# Reading a nanobody interface substitution by substitution

The starting design is a nanobody that sits against a carbohydrate-binding domain-containing protein from an Oscillospiraceae bacterium.

Target: MNITTTSLYNLTSAEVEFSACEDTVKIKVPDHDEGFGIIVKNNATTDGTVIIKGGNSVLAMGDMAVDVKKGSETLINLKDTGRFKNVHGEDAGYIVLNISGVTSSSIELFAFGL

Starting nanobody: EVQLVESGGGLVEAGGSLRLSCVASGLTSDLLAMAWFRQVPGQEREFVSHIFWSDGSTYYADSVKGRFTISRDNAKNAMYLQMNELKPDDTAVYYCAALQYHRDGGNIEELEWFWGQGTQVTVSS

Computed backbone of the complex, before any changes:
Amino acid sequence: MNITTTSLYNLTSAEVEFSACEDTVKIKVPDHDEGFGIIVKNNATTDGTVIIKGGNSVLAMGDMAVDVKKGSETLINLKDTGRFKNVHGEDAGYIVLNISGVTSSSIELFAFGL
Amino acid sequence: EVQLVESGGGLVEAGGSLRLSCVASGLTSDLLAMAWFRQVPGQEREFVSHIFWSDGSTYYADSVKGRFTISRDNAKNAMYLQMNELKPDDTAVYYCAALQYHRDGGNIEELEWFWGQGTQVTVSS
């Protein structure tokens, strides 16, 4: 599943339109490496995990697991996207997320750039 | 209503320093980020720096990285921009901005920027 980010740069406001996840989600990284965030909504009755996969650049530092509590919204700040950004292969220009611990469609997300 | 008031602008010689302040009122617990932007008349507003509310992490435009430092004081509802090694190209009106989210029925439905009035920074050669 591929999603795009909503740029908040120079906007007065933006509607939040959540997208239901699949087991793997690919988020296109903005052309500039400005602040990048994800709002994760867990609609399940159990806690889950969003795993941000380590990228394949020289800046990669492995996967990061973020706990997402049941019935709540979690802000994930990916401040330095170079740690997670893929720079070659089929996923070049993307950050890859895996959903675990819950049915993936119970997780919704909205990605934005500042 | 959110209100943001900038101060600390002025005239300074190149290589000098200024510290901008932004005092906020009407902020809610739904704050995502605060930021500094700048604008030269006749040009589009330019991003300078932001700070995420949840974890305090910061980000800077390449043109100011290493020279400017954003910080905040949560107890005073204040945000600061320390500007060092100022250049004539830094001349602009500097705006404080706050990014808040809005809920309807308990769900986040909208993100909105609120803007201050701006403070003039002039760097002479």
């Amino acid at each position: 599943m591929n999603i795009t980010t909503t740029s908040l740069y120079n906007l007065t406001s933006a509607e939040v339109e959540f997208s239901a996840c699949e087991d793997t989600v690919k988020i296109k990284v903005p052309d500039h490496d400005e602040g990048f965030g994800i709002i994760v909504k867990n609609n399940a009755t159990t806690d889950g995990t969003v795993i941000i996969k380590g990228g394949n650049s020289v800046l990669a530092m492995g996967d990061m697991a973020v706990d997402v509590k049941k019935g709540s919204e979690t802000l994930i700040n990916l401040k330095d996207t170079g740690r997670f950004k893929n720079v070659h292969g089929e996923d070049a220009g993307y950050i890859v997320l895996n959903i675990s611990g819950v049915t993936s469609s119970s997780i919704e997300l909205f990605a934005f750039g500042l | 209503e959110v209100q943001l008031v900038e101060s600390g602008g002025g005239l300074v010689e190149a290589g000098g320093s200024l510290r901008l302040s932004c005092v906020a009122s009407g902020l809610t617990s739904d704050l995502l980020a605060m930021a500094w932007f700048r604008q030269v008349p006749g040009q589009e507003r330019e991003f300078v720096s932001h700070i995420f509310w949840s974890d305090g992490s910061t980000y800077y435009a390449d043109s100011v990285k290493g020279r400017f430092t954003i910080s905040r004081d949560n107890a005073k509802n204040a945000m600061y921009l320390q500007m060092n090694e100022l250049k004539p190209d830094d001349t602009a009106v500097y705006y404080c901005a706050a990014l808040q989210y809005h809920r309807d029925g308990g769900n986040i439905e909208e993100l909105e920027w609120f803007w201050g009035q701006g403070t003039q920074v002039t760097v002479s050669s």

Numbering is sequential along each chain, with no antibody scheme. All structures and outcomes here are computational predictions, untested by experiment.

CDR3 runs along the target's Leu8–Val16 loop, making backbone hydrogen bonds, and reaches the target's Ile39, Lys41 and Glu73. CDR2 faces target Glu34, Asn77, Lys79 and Leu114, while CDR1 touches target Leu75 and the framework meets target Tyr9. Each trial modifies the best design so far, the incumbent, and is compared with it.

## Trial 1: Phe52→Trp

The Phe52→Trp variant's predicted grip on the target is tighter than before. In CDR2, Phe52 rests against target Asn77 and Leu114. Tryptophan keeps both, adds target Gly37 and Phe112, and hydrogen-bonds to Asn77. The larger ring probably fills this surface better, and it brings an NH donor that phenylalanine lacks. This variant becomes the incumbent.

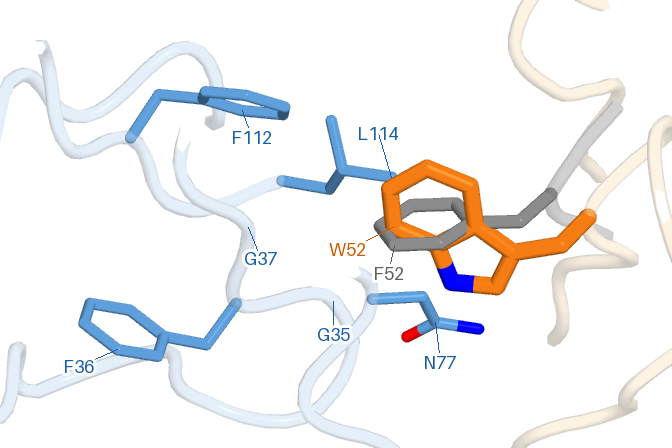
Phe52→Trp, with the old side chain gray, the new one orange, and target residues including Gly37, Asn77, Phe112 and Leu114 blue. In every panel, a dashed line is a polar contact in that particular model; the text follows the consensus of the predictions, so the two can differ.

## Trial 2: Ser57→Asp

The Ser57→Asp variant should bind about as well as the incumbent. Both versions of this CDR2 residue touch target Lys79. A carboxylate beside a lysine looks attractive, but no salt bridge appears, and Ser57 stays.

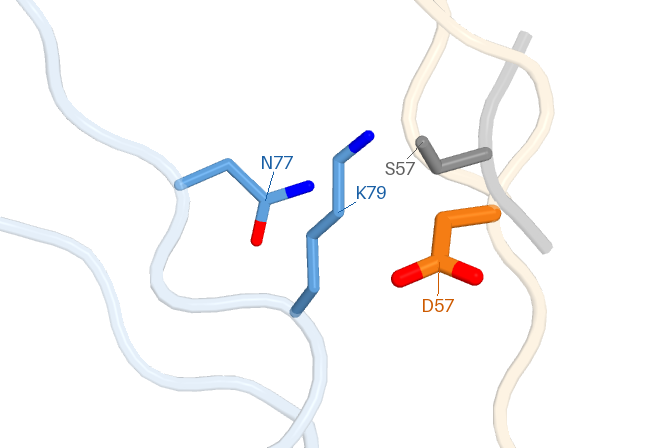
Ser57→Asp beside target Asn77 and Lys79.

## Trial 3: Gly106→Ser and Asn107→Ser

Following Gly106→Ser and Asn107→Ser in CDR3, the nanobody is predicted to bind about as strongly as before. Gly106 only grazes target Glu73, while Asn107 hydrogen-bonds to target Lys41. Neither serine makes a lasting contact, suggesting that the Lys41 bond is dispensable. The pair is not adopted.

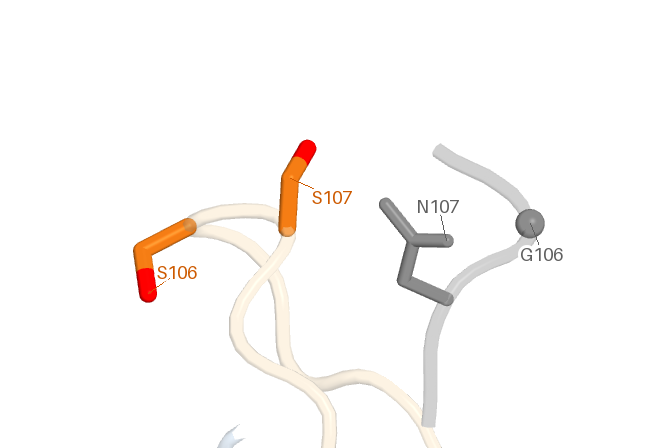
Gly106→Ser and Asn107→Ser, with the old binder overlaid on the new pose and no target residue near enough to draw.

## Trial 4: Leu32→Phe and Leu99→Met

With Leu32→Phe and Leu99→Met, predicted affinity falls sharply. In the incumbent, CDR1's Leu32 lies against target Leu75 and Phe112, and CDR3's Leu99 against target Leu8 and Leu114. The variant cannot be placed reliably. These greasy sites may be particular about shape, but either substitution could be responsible. Both leucines stay.

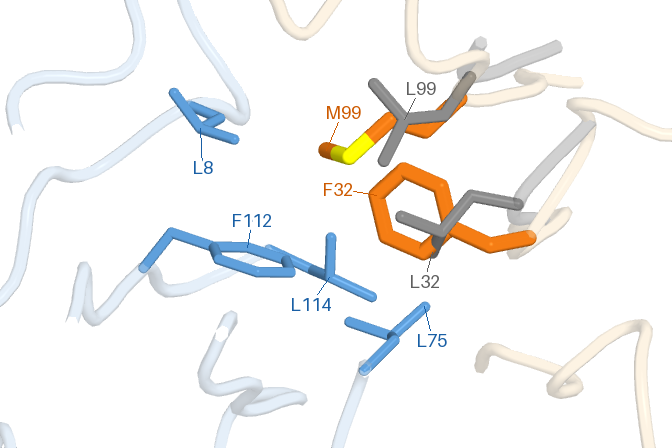
Leu32→Phe and Leu99→Met with target Leu8, Leu75, Phe112 and Leu114.

## Trial 5: Glu109→Thr

The Glu109→Thr variant's modelled grip is essentially unchanged. This CDR3 position pairs backbone to backbone with target Val16, a bond that threonine makes just as glutamate does. The nanobody's Ile108 loses target Ile39 at no evident cost. The incumbent stands.

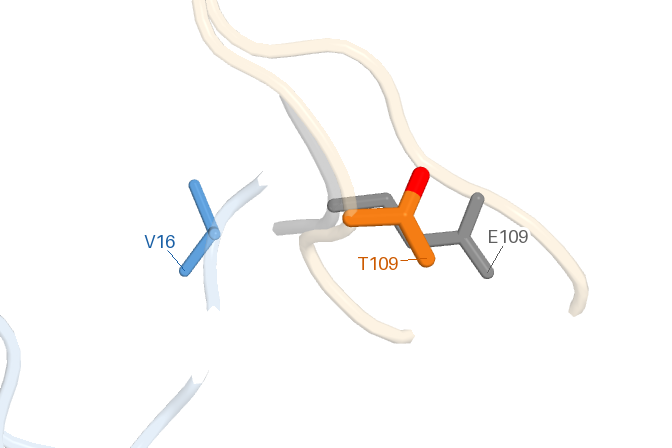
Glu109→Thr next to target Val16.

## Trial 6: Asn107→Thr

The Asn107→Thr variant should match the incumbent in binding. Threonine preserves the hydrogen bond to target Lys41 and also leans against that residue. The extra contact brings no clear benefit, so Asn107 remains.

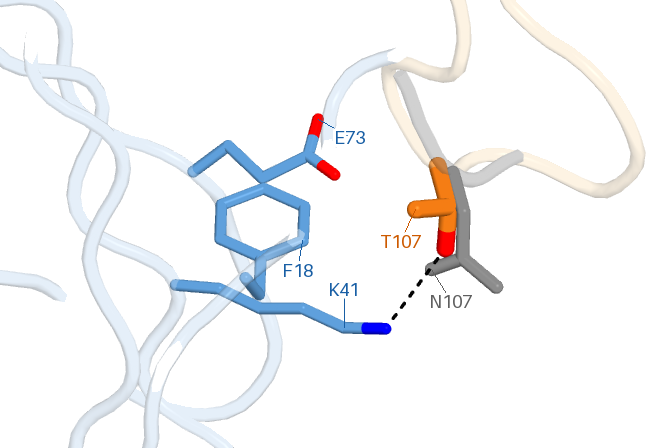
Asn107→Thr with target Phe18, Lys41 and Glu73.

## Trial 7: Gln100→Val and Glu109→Ser

Following Gln100→Val and Glu109→Ser in CDR3, the nanobody is expected to bind more strongly. Position 100 has no persistent target contact before or after, and Ser109 keeps the backbone bond to target Val16. The nanobody's Leu111 gains target Ile39, while its Tyr59 loses target Lys79 and its Leu99 loses target Leu114. These shifts do not clearly explain the gain, and neither substitution can be credited alone. Both carry forward.

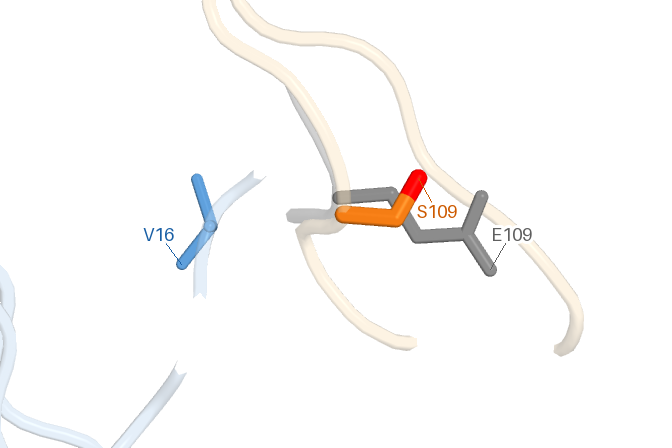
Glu109→Ser next to target Val16.

## Trial 8: Ile108→Val

For Ile108→Val, computed affinity drops. In CDR3, Ile108 touches target Ile39 and Glu73. Valine stays against Glu73, adds a backbone hydrogen bond to it and touches target Val16, but loses Ile39, as does the nanobody's Leu111. The smaller side chain may fill this patch less well, although trial 5 suggests that the Ile39 contact is not the whole story. Ile108 stays.

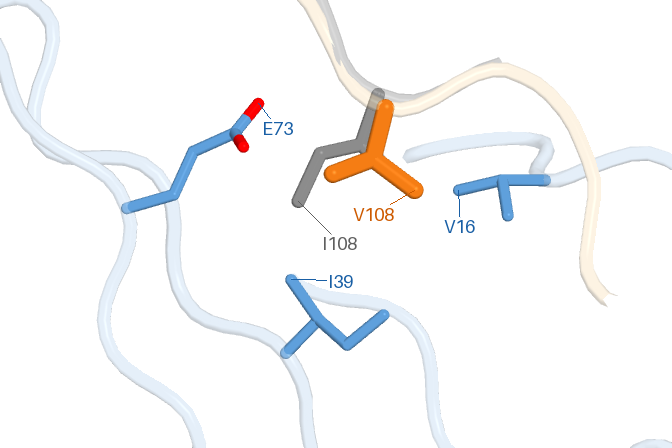
Ile108→Val among target Val16, Ile39 and Glu73.

## Trial 9: Leu111→Arg and Glu112→Tyr

The predicted grip of the Leu111→Arg, Glu112→Tyr variant is far looser. In the incumbent's CDR3, Leu111 nestles among target Leu8, Val16, Ile39 and Phe112 and pairs its backbone with target Ala14, while Glu112 touches target Ser13. No dependable binding arrangement emerges for the variant. A charge in that hydrophobic pocket is the likely problem, though the tyrosine cannot be cleared. Both are discarded.

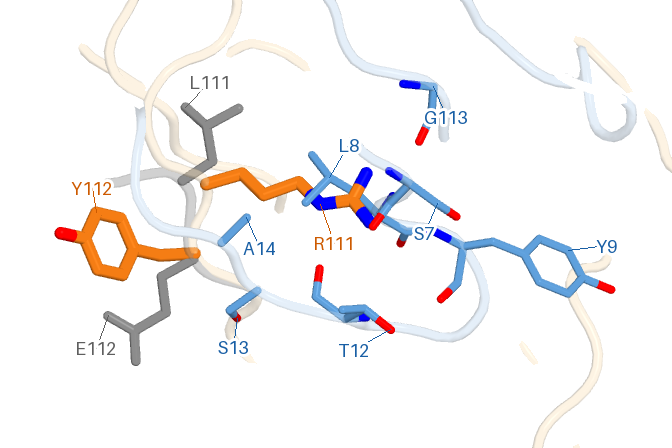
Leu111→Arg and Glu112→Tyr overlaid on the earlier design's pose, near target Leu8, Ser13 and Ala14.

## Trial 10: Leu99→Val

The Leu99→Val variant should bind much less tightly than the incumbent. Leucine touches target Leu8, whereas valine touches target Leu114, and the nanobody's Leu111 loses target Ile39. Valine is shorter and branches closer to the backbone, so it may fit poorly here, but the contact changes look modest for so large a drop. Leu99 is retained.

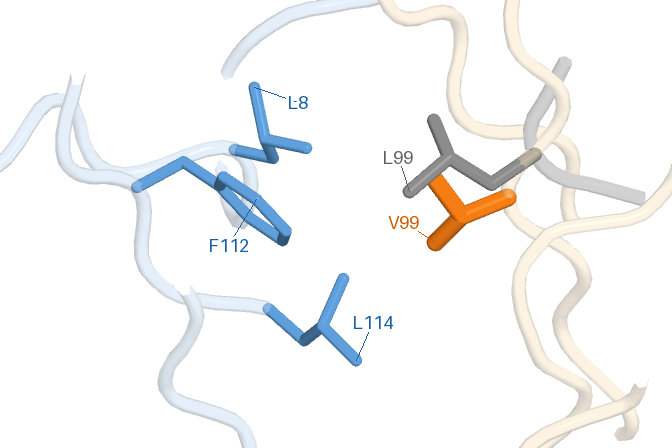
Leu99→Val with target Leu8, Phe112 and Leu114.

## Trial 11: Ala33→Val

Following Ala33→Val, the nanobody is predicted to bind more strongly. This CDR1 alanine scarcely reaches target Leu114, while valine sits against it. The added methyl groups plausibly close a small hydrophobic gap. Val33 joins the incumbent.

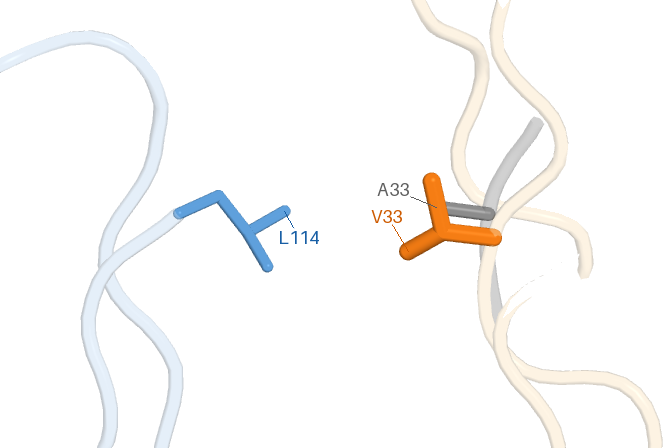
Ala33→Val beside target Leu114.

## Trial 12: Ser54→Thr and Leu111→Val

With Ser54→Thr and Leu111→Val, expected affinity stays about level. In CDR2, Thr54 makes real contact with target Leu75, which serine only brushes. Val111 keeps target Leu8, Val16 and the backbone bond to Ala14, but no longer reaches Ile39 or Phe112. A gain might be offsetting a loss, or both could be neutral. Neither is kept.

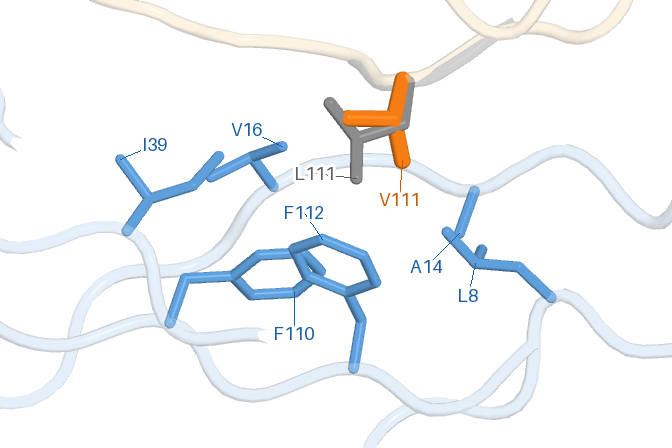
Leu111→Val amid target Leu8, Ala14, Val16, Ile39 and Phe112.

## Trial 13: Asn107→Thr

On the current incumbent, Asn107→Thr leaves the modelled grip no tighter or looser. Threonine again preserves the hydrogen bond to target Lys41 and rests against it, now touching target Phe18 too. Together with trials 3 and 6, this suggests a position tolerant of small polar residues. Asn107 stays.

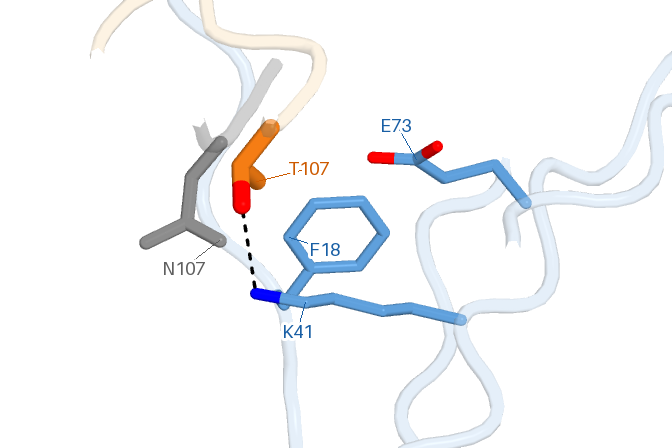
Asn107→Thr near target Phe18, Lys41 and Glu73.

## Trial 14: Trp113→Leu

The Trp113→Leu variant should bind less tightly than the incumbent. CDR3's Trp113 lies against target Leu11 and Thr12, with hydrogen bonds to the backbone of target Leu8 and Thr12 and from its own backbone to target Ser13. Leucine instead touches target Tyr9 and pairs backbones with Thr12, while the framework shifts from target Asn10 and Leu11 toward Tyr9. The indole's breadth and NH probably help seat this loop, and leucine offers neither. Trp113 remains.

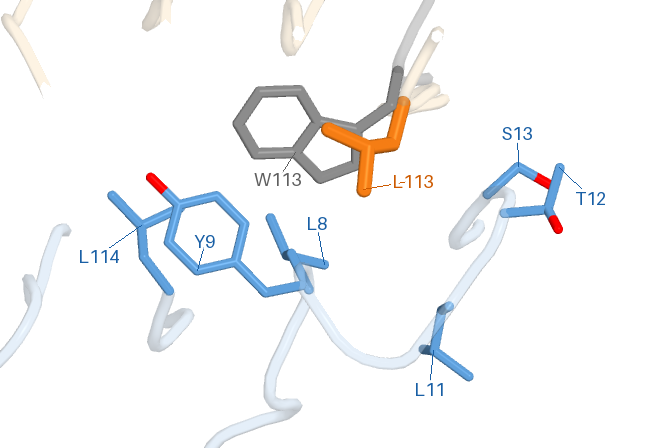
Trp113→Leu along target Leu8, Tyr9, Leu11, Thr12 and Ser13.

## Trial 15: Leu99→Val

Following Leu99→Val on the current incumbent, predicted binding is again much weaker. This time valine keeps target Leu8, so losing that contact cannot explain both results. Framework Phe37 shifts toward target Tyr9, having also gained it in trial 10, and here gives up target Asn10 and Leu11. Leucine's shape may help set how the nanobody seats, though the contacts leave the cause uncertain. Leu99 stays.

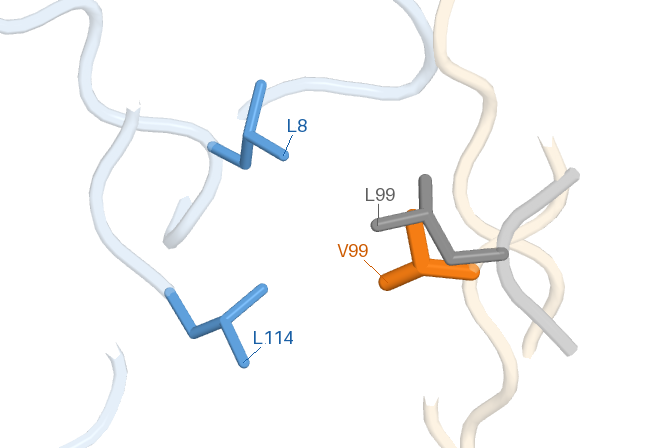
Leu99→Val with target Leu8 and Leu114.

## Trial 16: Tyr59→Glu

For Tyr59→Glu, computed affinity is about level with the incumbent's. CDR2's Tyr59 lies against target Glu34 and Lys79, hydrogen-bonding to target Asn77 and the Lys79 backbone. Glutamate only skims Glu34 and Lys79. The tyrosine's contacts apparently contribute less than their appearance suggests, but the incumbent is unchanged.

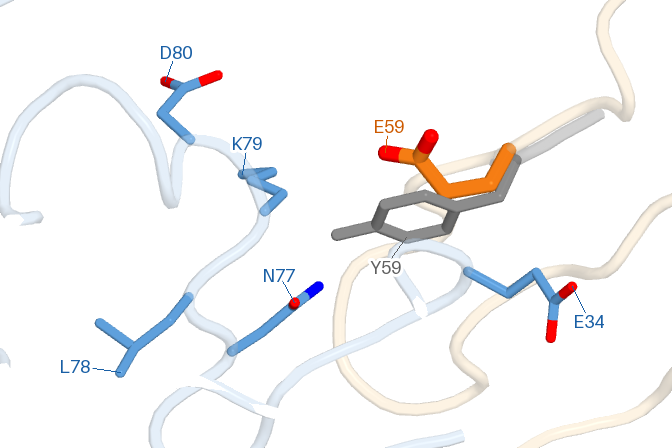
Tyr59→Glu near target Glu34, Asn77 and Lys79.

## Trial 17: Ser57→Arg

The Ser57→Arg variant's predicted grip is looser than before. Arginine still touches target Lys79 and adds a hydrogen bond to the backbone of target Asn77, but the nanobody's Leu32 loses target Leu75 and Phe112. Since aspartate is tolerated here, bulk or positive charge beside Lys79 may be the trouble. Ser57 is retained.

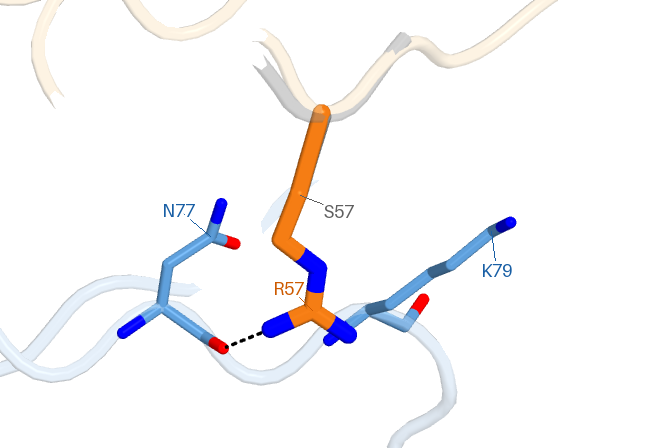
Ser57→Arg beside target Asn77 and Lys79.

## What this target wants

The best design overall comes from trial 11 and carries Ala33→Val, Phe52→Trp, Gln100→Val and Glu109→Ser. It is predicted to bind far more tightly than the start, with moderate confidence in the modelled interface.

Final nanobody: EVQLVESGGGLVEAGGSLRLSCVASGLTSDLLVMAWFRQVPGQEREFVSHIWWSDGSTYYADSVKGRFTISRDNAKNAMYLQMNELKPDDTAVYYCAALVYHRDGGNISELEWFWGQGTQVTVSS

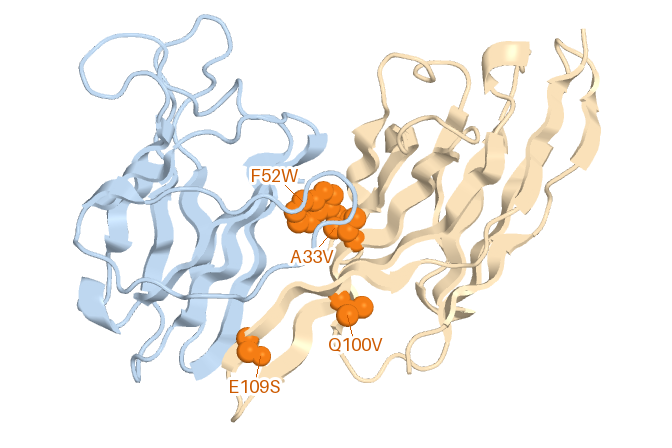
The final complex, with the target pale blue, the nanobody pale orange and side chains that differ from the start as orange spheres.

The predictions favor well-fitted hydrophobic side chains: Trp52 over target Asn77, Phe112 and Leu114, Val33 against target Leu114, Leu99 by target Leu8, and Ile108 by target Ile39. They also favor Trp113 along the target's loop, with CDR3 backbone bonds to target Ala14 and Val16. Nanobody positions 32 and 111 appear suited to aliphatic residues, and Val100 with Ser109 is favored as a pair, though all of these are tested only in combination.

Polar contacts from nanobody positions 59 and 107 look negotiable. The modelled results argue against shrinking Leu99, Ile108 or Trp113, against arginine at nanobody position 57 and, less certainly, against burying a charge at its position 111.